# Substitutions in a minibinder against NAS-27

The target was the peptidase M12A domain of zinc metalloproteinase NAS-27 from Caenorhabditis elegans.

Target sequence: AVIRQKHKKWKLPMPYSFDRNFPSRSRQRVLEAMQFWSEKTCVTFHENRYVYPHVSIFEGNGCWSFVGKQPSLREQSLSLERSCTDHTFVVAHEIAHTLGFYHEHARGDRDQFISIDYSNVNPNLTFAFAKESEKQLDHQEAAYEYGSVMHYSVDQFAVNTNRPVIYARDQKFAQAMGNRMRATFQDVSRMNVLYNCH

Starting binder sequence: MLELVEEEPLPDDEIESIFELKEGKDVLVKIIVISTKKGAYFYVFPNPYPGSLKFQYKAYDEKTGKFKTEDAEISFL

Predicted structure:
Amino acid sequence: AVIRQKHKKWKLPMPYSFDRNFPSRSRQRVLEAMQFWSEKTCVTFHENRYVYPHVSIFEGNGCWSFVGKQPSLREQSLSLERSCTDHTFVVAHEIAHTLGFYHEHARGDRDQFISIDYSNVNPNLTFAFAKESEKQLDHQEAAYEYGSVMHYSVDQFAVNTNRPVIYARDQKFAQAMGNRMRATFQDVSRMNVLYNCH
Amino acid sequence: MLELVEEEPLPDDEIESIFELKEGKDVLVKIIVISTKKGAYFYVFPNPYPGSLKFQYKAYDEKTGKFKTEDAEISFL
């Protein structure tokens, strides 16, 4: 699922920079993740800290990104602590957020495909399972992708990690959720639709 | 819930906003925003919290010469 607002899309190539102290091994993993998106889609990236706005990639606390381009930011942070760059598709996941991807479960129709056991969710964190409004989220008429690189794992925010919070209504997809090993064909297709690739 | 817990003027017409997501007395996520005429700077202190946080911060509007409220969404892995 992706942003609906056209002004939150990046113009391509998307400009970016690395913080001065960003580790060179971690930089290589980011370049691999960018290469993945550029080989599979029309999305391209250009390293230039003097172009504004741009994405500023740094070693912060946790793996996080804004969803899409933020209209008032000249430098938009993308945080990748060291462990984030241990896996190329963790980085690809965060880059997808930057480019305008929401988590898959935020779809308005998600309850047709999953159920959430709120009794096993920390009550202060139930907002993490909120749907995005259809004014902000576009599911592009695409099938729900349990195995999306943008989908939560079954135990996300579980109080008792011995049982799931998220259950697939179609049992054959129960083990697909929480994938951070690859982007799926649907993930690539949705990126191509978002950026009007041919 | 992510809540605005403090908003203070700083020197040079800057604004410091502090947001917290709490569980009882424990702060799960803290976000500090320094809003300036040149841009806004975000300092995120997650206690490995994989989720999405929505909040409103002060962004400088060059057209009006005033700060305005702008929506932000930060998503973790």

All structures and binding outcomes were computed predictions, not measurements.

## Trial 1. G24Y

The predicted consequence of G24Y was essentially unchanged binding. Neither glycine nor tyrosine at this binder loop position made steady contact with the target, suggesting that the added ring had nothing to engage. The starting design remained the incumbent.

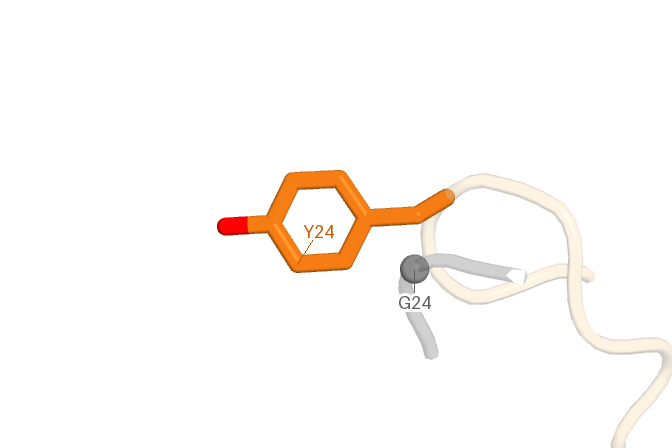
G24Y, with no target residue near enough to draw; close-ups show old side chains in gray, new ones in orange and target residues in blue. In every panel, a dashed line is a polar contact in that particular model; the discussion ignores those that don't recur across predictions.

## Trial 2. E23D

The E23D form was predicted to outperform the incumbent. In binder strand 2, Glu23 had hydrogen-bonded to target Asn122. Asp23 kept that bond and also bonded to and packed against target Asn124. The shorter side chain probably placed its carboxylate within reach of both amides. E23D was carried forward.

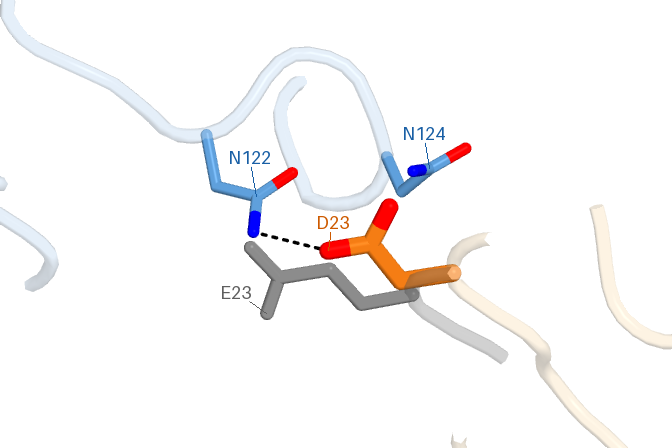
E23D with target Asn122 and Asn124.

## Trial 3. F19Y+Y49P+K58R

With F19Y+Y49P+K58R, predicted affinity fell. Binder strand residues Phe19 and Lys58 had lacked steady target contacts, while loop residue Tyr49 had grazed target Phe157. The variant could not be placed reliably on the target. Proline may have distorted the loop, but its effect was not isolated. The incumbent stood.

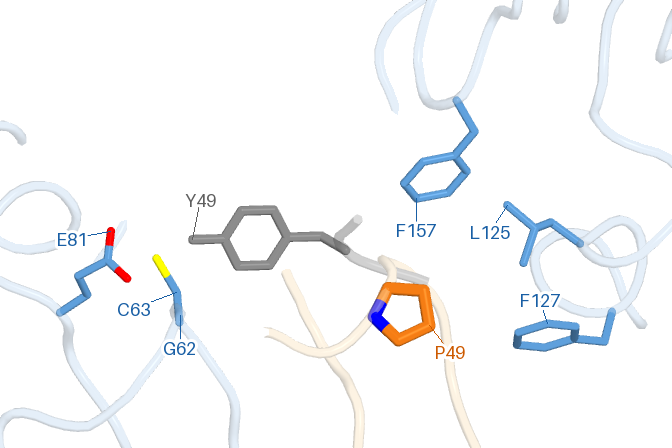
Y49P with target residues including Leu125, Phe127 and Phe157.

## Trial 4. A59S+K68Y

A59S+K68Y preserved modelled binding. Ser59, in binder strand 5, turned a marginal contact with target Ser72 into a hydrogen bond, whereas position 68, in strand 6, still only brushed that serine. Other hydrogen bonds appeared, but binder Glu73 lost its backbone pairing and packing with target Val67, possibly offsetting them. Neither substitution was kept.

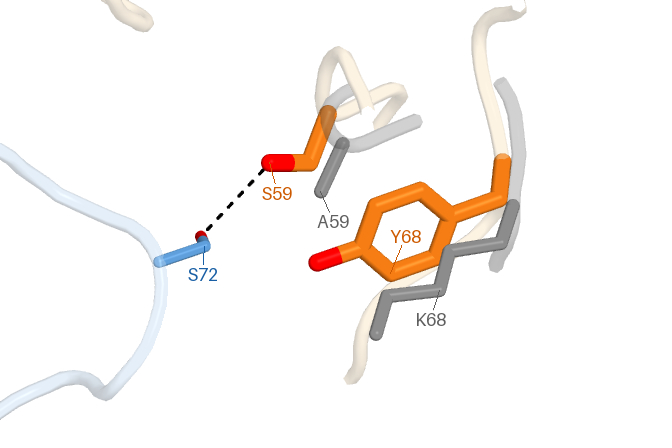
A59S+K68Y with target Ser72.

## Trial 5. G51T

The G51T form was predicted to perform far worse than the incumbent. Binder loop residue Gly51 had lightly touched target His103, Ala128, Tyr152 and Phe157, and no dependable complex emerged with threonine. A branched side chain may have crowded this spot or disfavored a backbone shape open to glycine. Gly51 was retained.

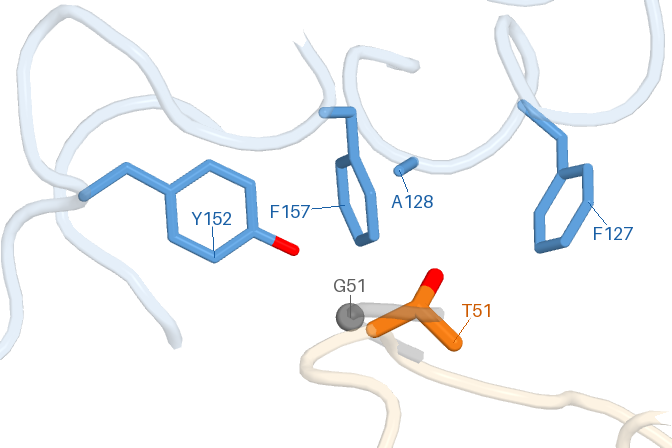
G51T with target Phe127, Ala128, Tyr152 and Phe157.

## Trial 6. F55L+L77H

When the binder carried F55L+L77H, its predicted affinity rose sharply. Position 55, in strand 5, made no steady target contact in either form. At the binder's C-terminus, His77 kept leucine's backbone pairing with target Cys63 and packing against Val90 and Arg180. It added packing on target Cys63 but lost contact with His93 and a backbone hydrogen bond to Glu94.

Elsewhere, binder Ala40, Pro46 and Pro50 gained backbone hydrogen bonds to target Ser72, Asn61 and Gln156, respectively, while a few other contacts lapsed. A polar ring may have suited the partly charged site better than leucine, although neither substitution was tested alone. The pair became part of the incumbent.

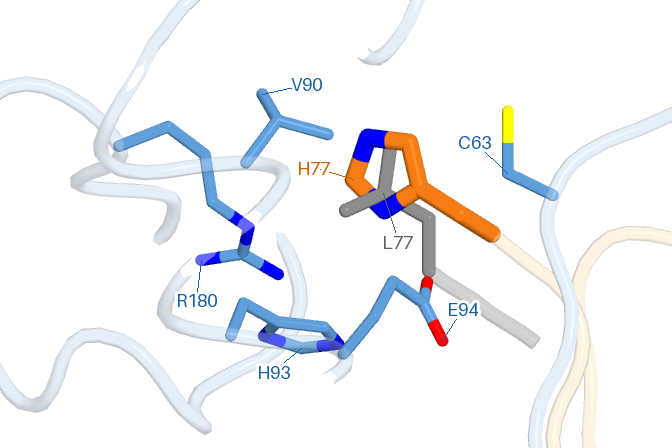
L77H with target Cys63, Val90, His93, Glu94 and Arg180.

## Trial 7. Y57F+D71E+H77L

The computed consequence of Y57F+D71E+H77L was greatly weakened binding. Binder position 57, in strand 5, shifted its packing from target Leu73 to Ser72, and position 71, in strand 6, lost its backbone hydrogen bond to target Lys8. Restoring Leu77 recovered contacts with target His93 and Glu94. Together with trial 6, this suggested a preference for histidine at position 77, without proving it. The set was discarded.

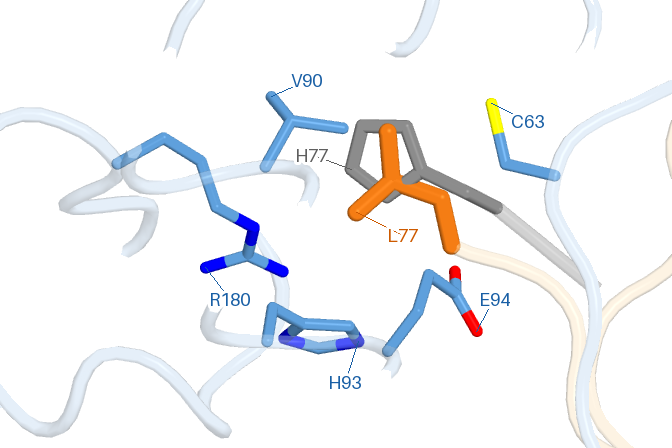
H77L with target Cys63, Val90, His93, Glu94 and Arg180.

## Trial 8. P48G+P50K+G65K

The P48G+P50K+G65K form was predicted to bind better than the incumbent. Binder positions 48 (loop) and 65 (strand 6) had no steady target contacts before or after. Loop residue Lys50 kept proline's backbone hydrogen bond to target Gln156 but lost its packing on Phe157. Nearby, binder Tyr49 gained packing on target Leu125, and binder Ser52 a hydrogen bond to target His103. Removing two prolines may have let the loop settle more favorably, though individual contributions were unresolved. All three substitutions were carried forward.

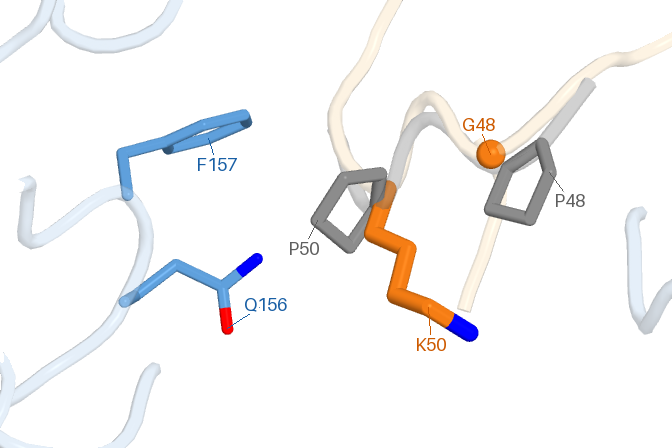
P48G+P50K with target Gln156 and Phe157.

## Trial 9. M1F

With M1F, expected affinity fell slightly. The binder's N-terminal Met1 had packed against target Phe127, whereas Phe1 found no steady partner. Flexible, nonpolar methionine perhaps fitted against that ring more easily than a second rigid ring could. Met1 stayed.

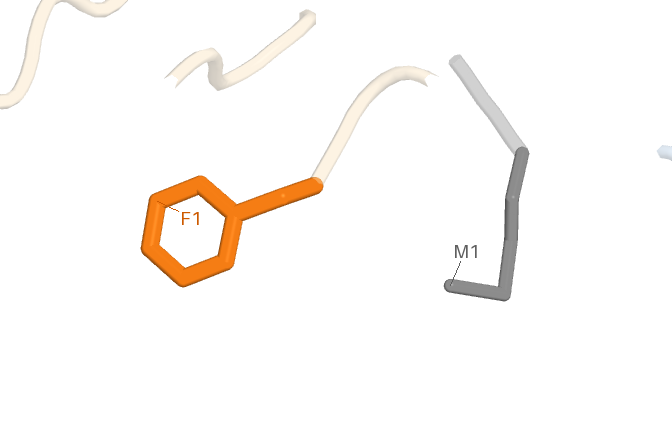
M1F, with the old binder overlaid on the new pose and no target residue near enough to draw.

## Trial 10. M1K+K50I

M1K+K50I weakened modelled binding. Binder Lys1 only skimmed target Asn124 and Phe127, giving up methionine's packing, and binder Ile50 lost the backbone hydrogen bond to target Gln156. Binder Tyr49 also separated from target Phe157. Either a charge beside Phe127 or a branched residue in the loop could have been responsible. The incumbent was unchanged.

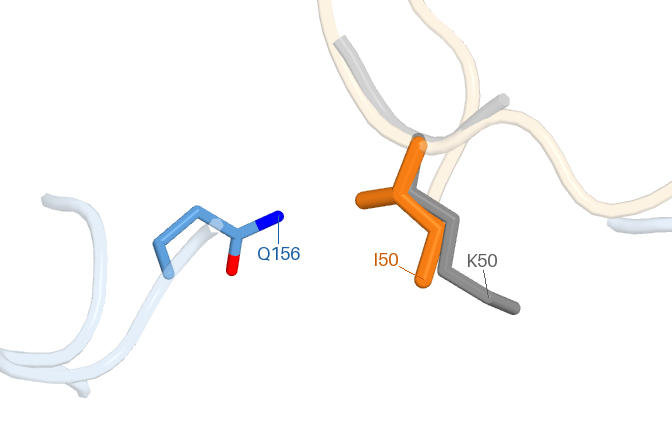
K50I with target Gln156.

## Trial 11. K38D+P46T+S75N

The K38D+P46T+S75N form was predicted to fare far worse than the incumbent. Binder loop position 38 still grazed target Arg74, and Thr46, in strand 4, kept proline's contacts with target Asn61. In strand 6, Asn75 retained backbone pairing with target Ser65 but lost serine's hydrogen bonds to His97 and His103, merely packing against them. That loss was a plausible cause, although hydrogen bonds to target Asn122 and Gln156 also disappeared. None of the substitutions was adopted.

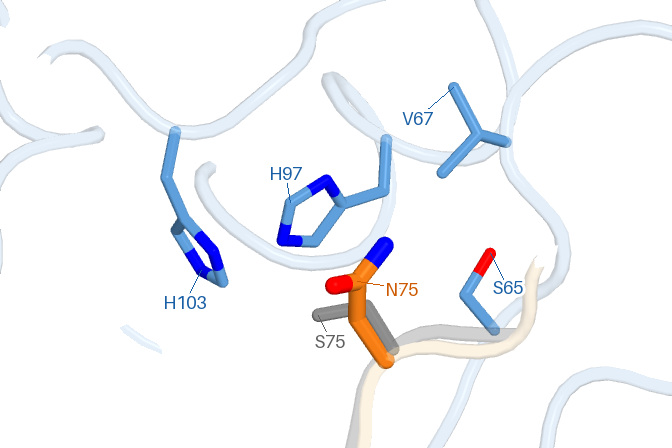
S75N with target Ser65, Val67, His97 and His103.

## Trial 12. P46L

When the binder carried P46L, its predicted affinity held steady. Leu46 kept the backbone hydrogen bond to target Asn61 but not proline's packing. Bonds from binder Ser52 to target His103 and from binder Asp71 to target Lys8 also vanished, suggesting that neither was essential. Pro46 remained.

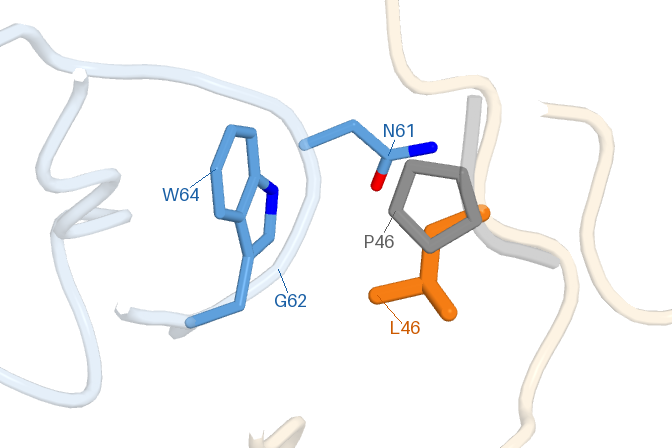
P46L with target Asn61, Gly62 and Trp64.

## Trial 13. K38Y

K38Y left computed binding about the same. Lysine and tyrosine alike made only glancing contact with target Arg74, so this binder loop position probably lay too far out for removing a like charge to matter. The incumbent was kept.

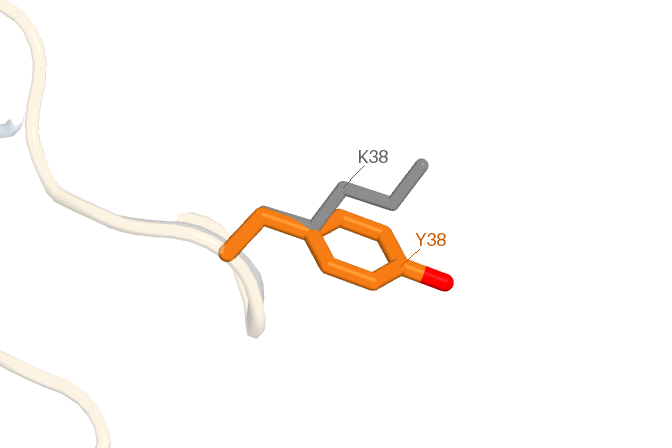
K38Y, with no target residue near enough to draw.

## Trial 14. S75Q

The S75Q form was predicted to perform worse than the incumbent. Binder Gln75 kept the pairing with target Ser65 and the hydrogen bond to His103, and packed more widely, but lost the bond to target His97. Bonds to target Gln156 and Ser72 lapsed elsewhere. As with asparagine, a larger amide apparently could not replace serine's compact hydroxyl beside the histidines. Ser75 was retained.

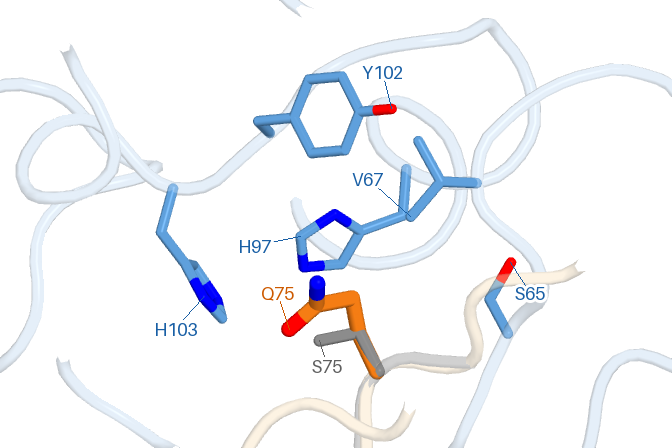
S75Q with target Ser65, Val67, His97, Tyr102 and His103.

## Trial 15. E73I

With E73I, expected affinity stayed level. In binder strand 6, Ile73 reproduced glutamate's backbone pairing with target Val67 and its packing on Val67 and Tyr102. Removing the negative charge near target Glu132 brought no evident gain, suggesting that pairing and packing mattered more here than charge. The substitution was not adopted.

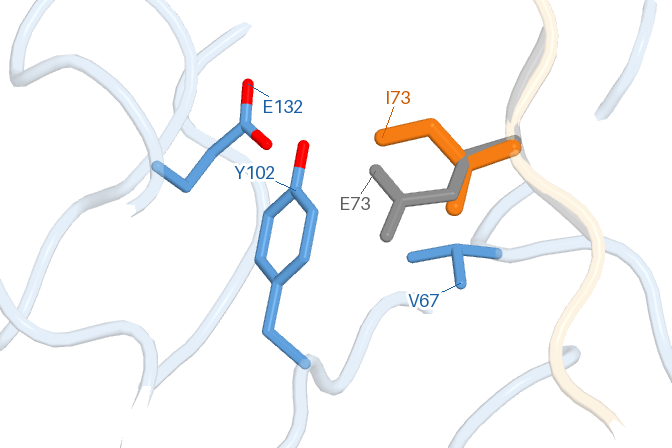
E73I with target Val67, Tyr102 and Glu132.

## Final design and target preferences

The best design came from trial 8 and carried E23D+P48G+P50K+F55L+G65K+L77H. It was predicted to bind far better than the starting design, with a confidently modelled interface.

Final binder sequence: MLELVEEEPLPDDEIESIFELKDGKDVLVKIIVISTKKGAYFYVFPNGYKGSLKLQYKAYDEKTKKFKTEDAEISFH

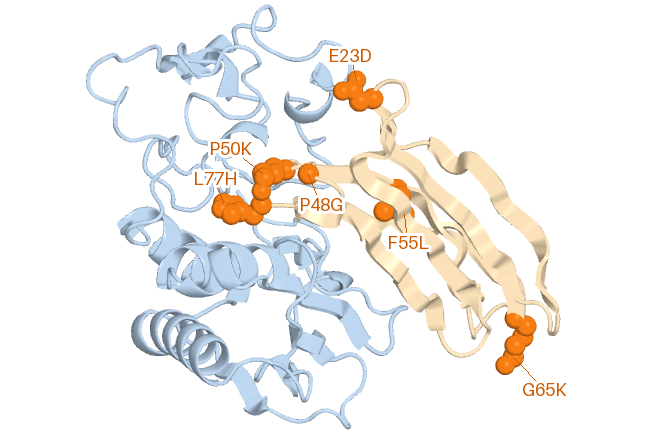
The final complex, with the target in pale blue, the binder in pale orange and side chains that differ from the start as orange spheres.

The predictions favored a binder whose positions 73, 75 and 77 paired through the backbone with target Val67, Ser65 and Cys63. Alongside, hydrophobic binder residues Phe42, Val44, Ile74 and Phe76 covered target Trp64 and Phe66, although these were never varied. The clearest side-chain preferences in the binder were a short carboxylate at 23 for target Asn122 and Asn124, glycine at 51, and serine at 75 beside target His97 and His103. Methionine at 1, against target Phe127, held a slight advantage over phenylalanine. Binder His77 and the Gly48/Lys50 loop were favored only within combined substitutions.

The predictions argued against threonine at binder position 51 and larger amides at 75 and, less certainly, against proline at 49, isoleucine at 50 and lysine at 1. Single substitutions at 24, 38, 46 and 73 were tolerated but offered no predicted gain.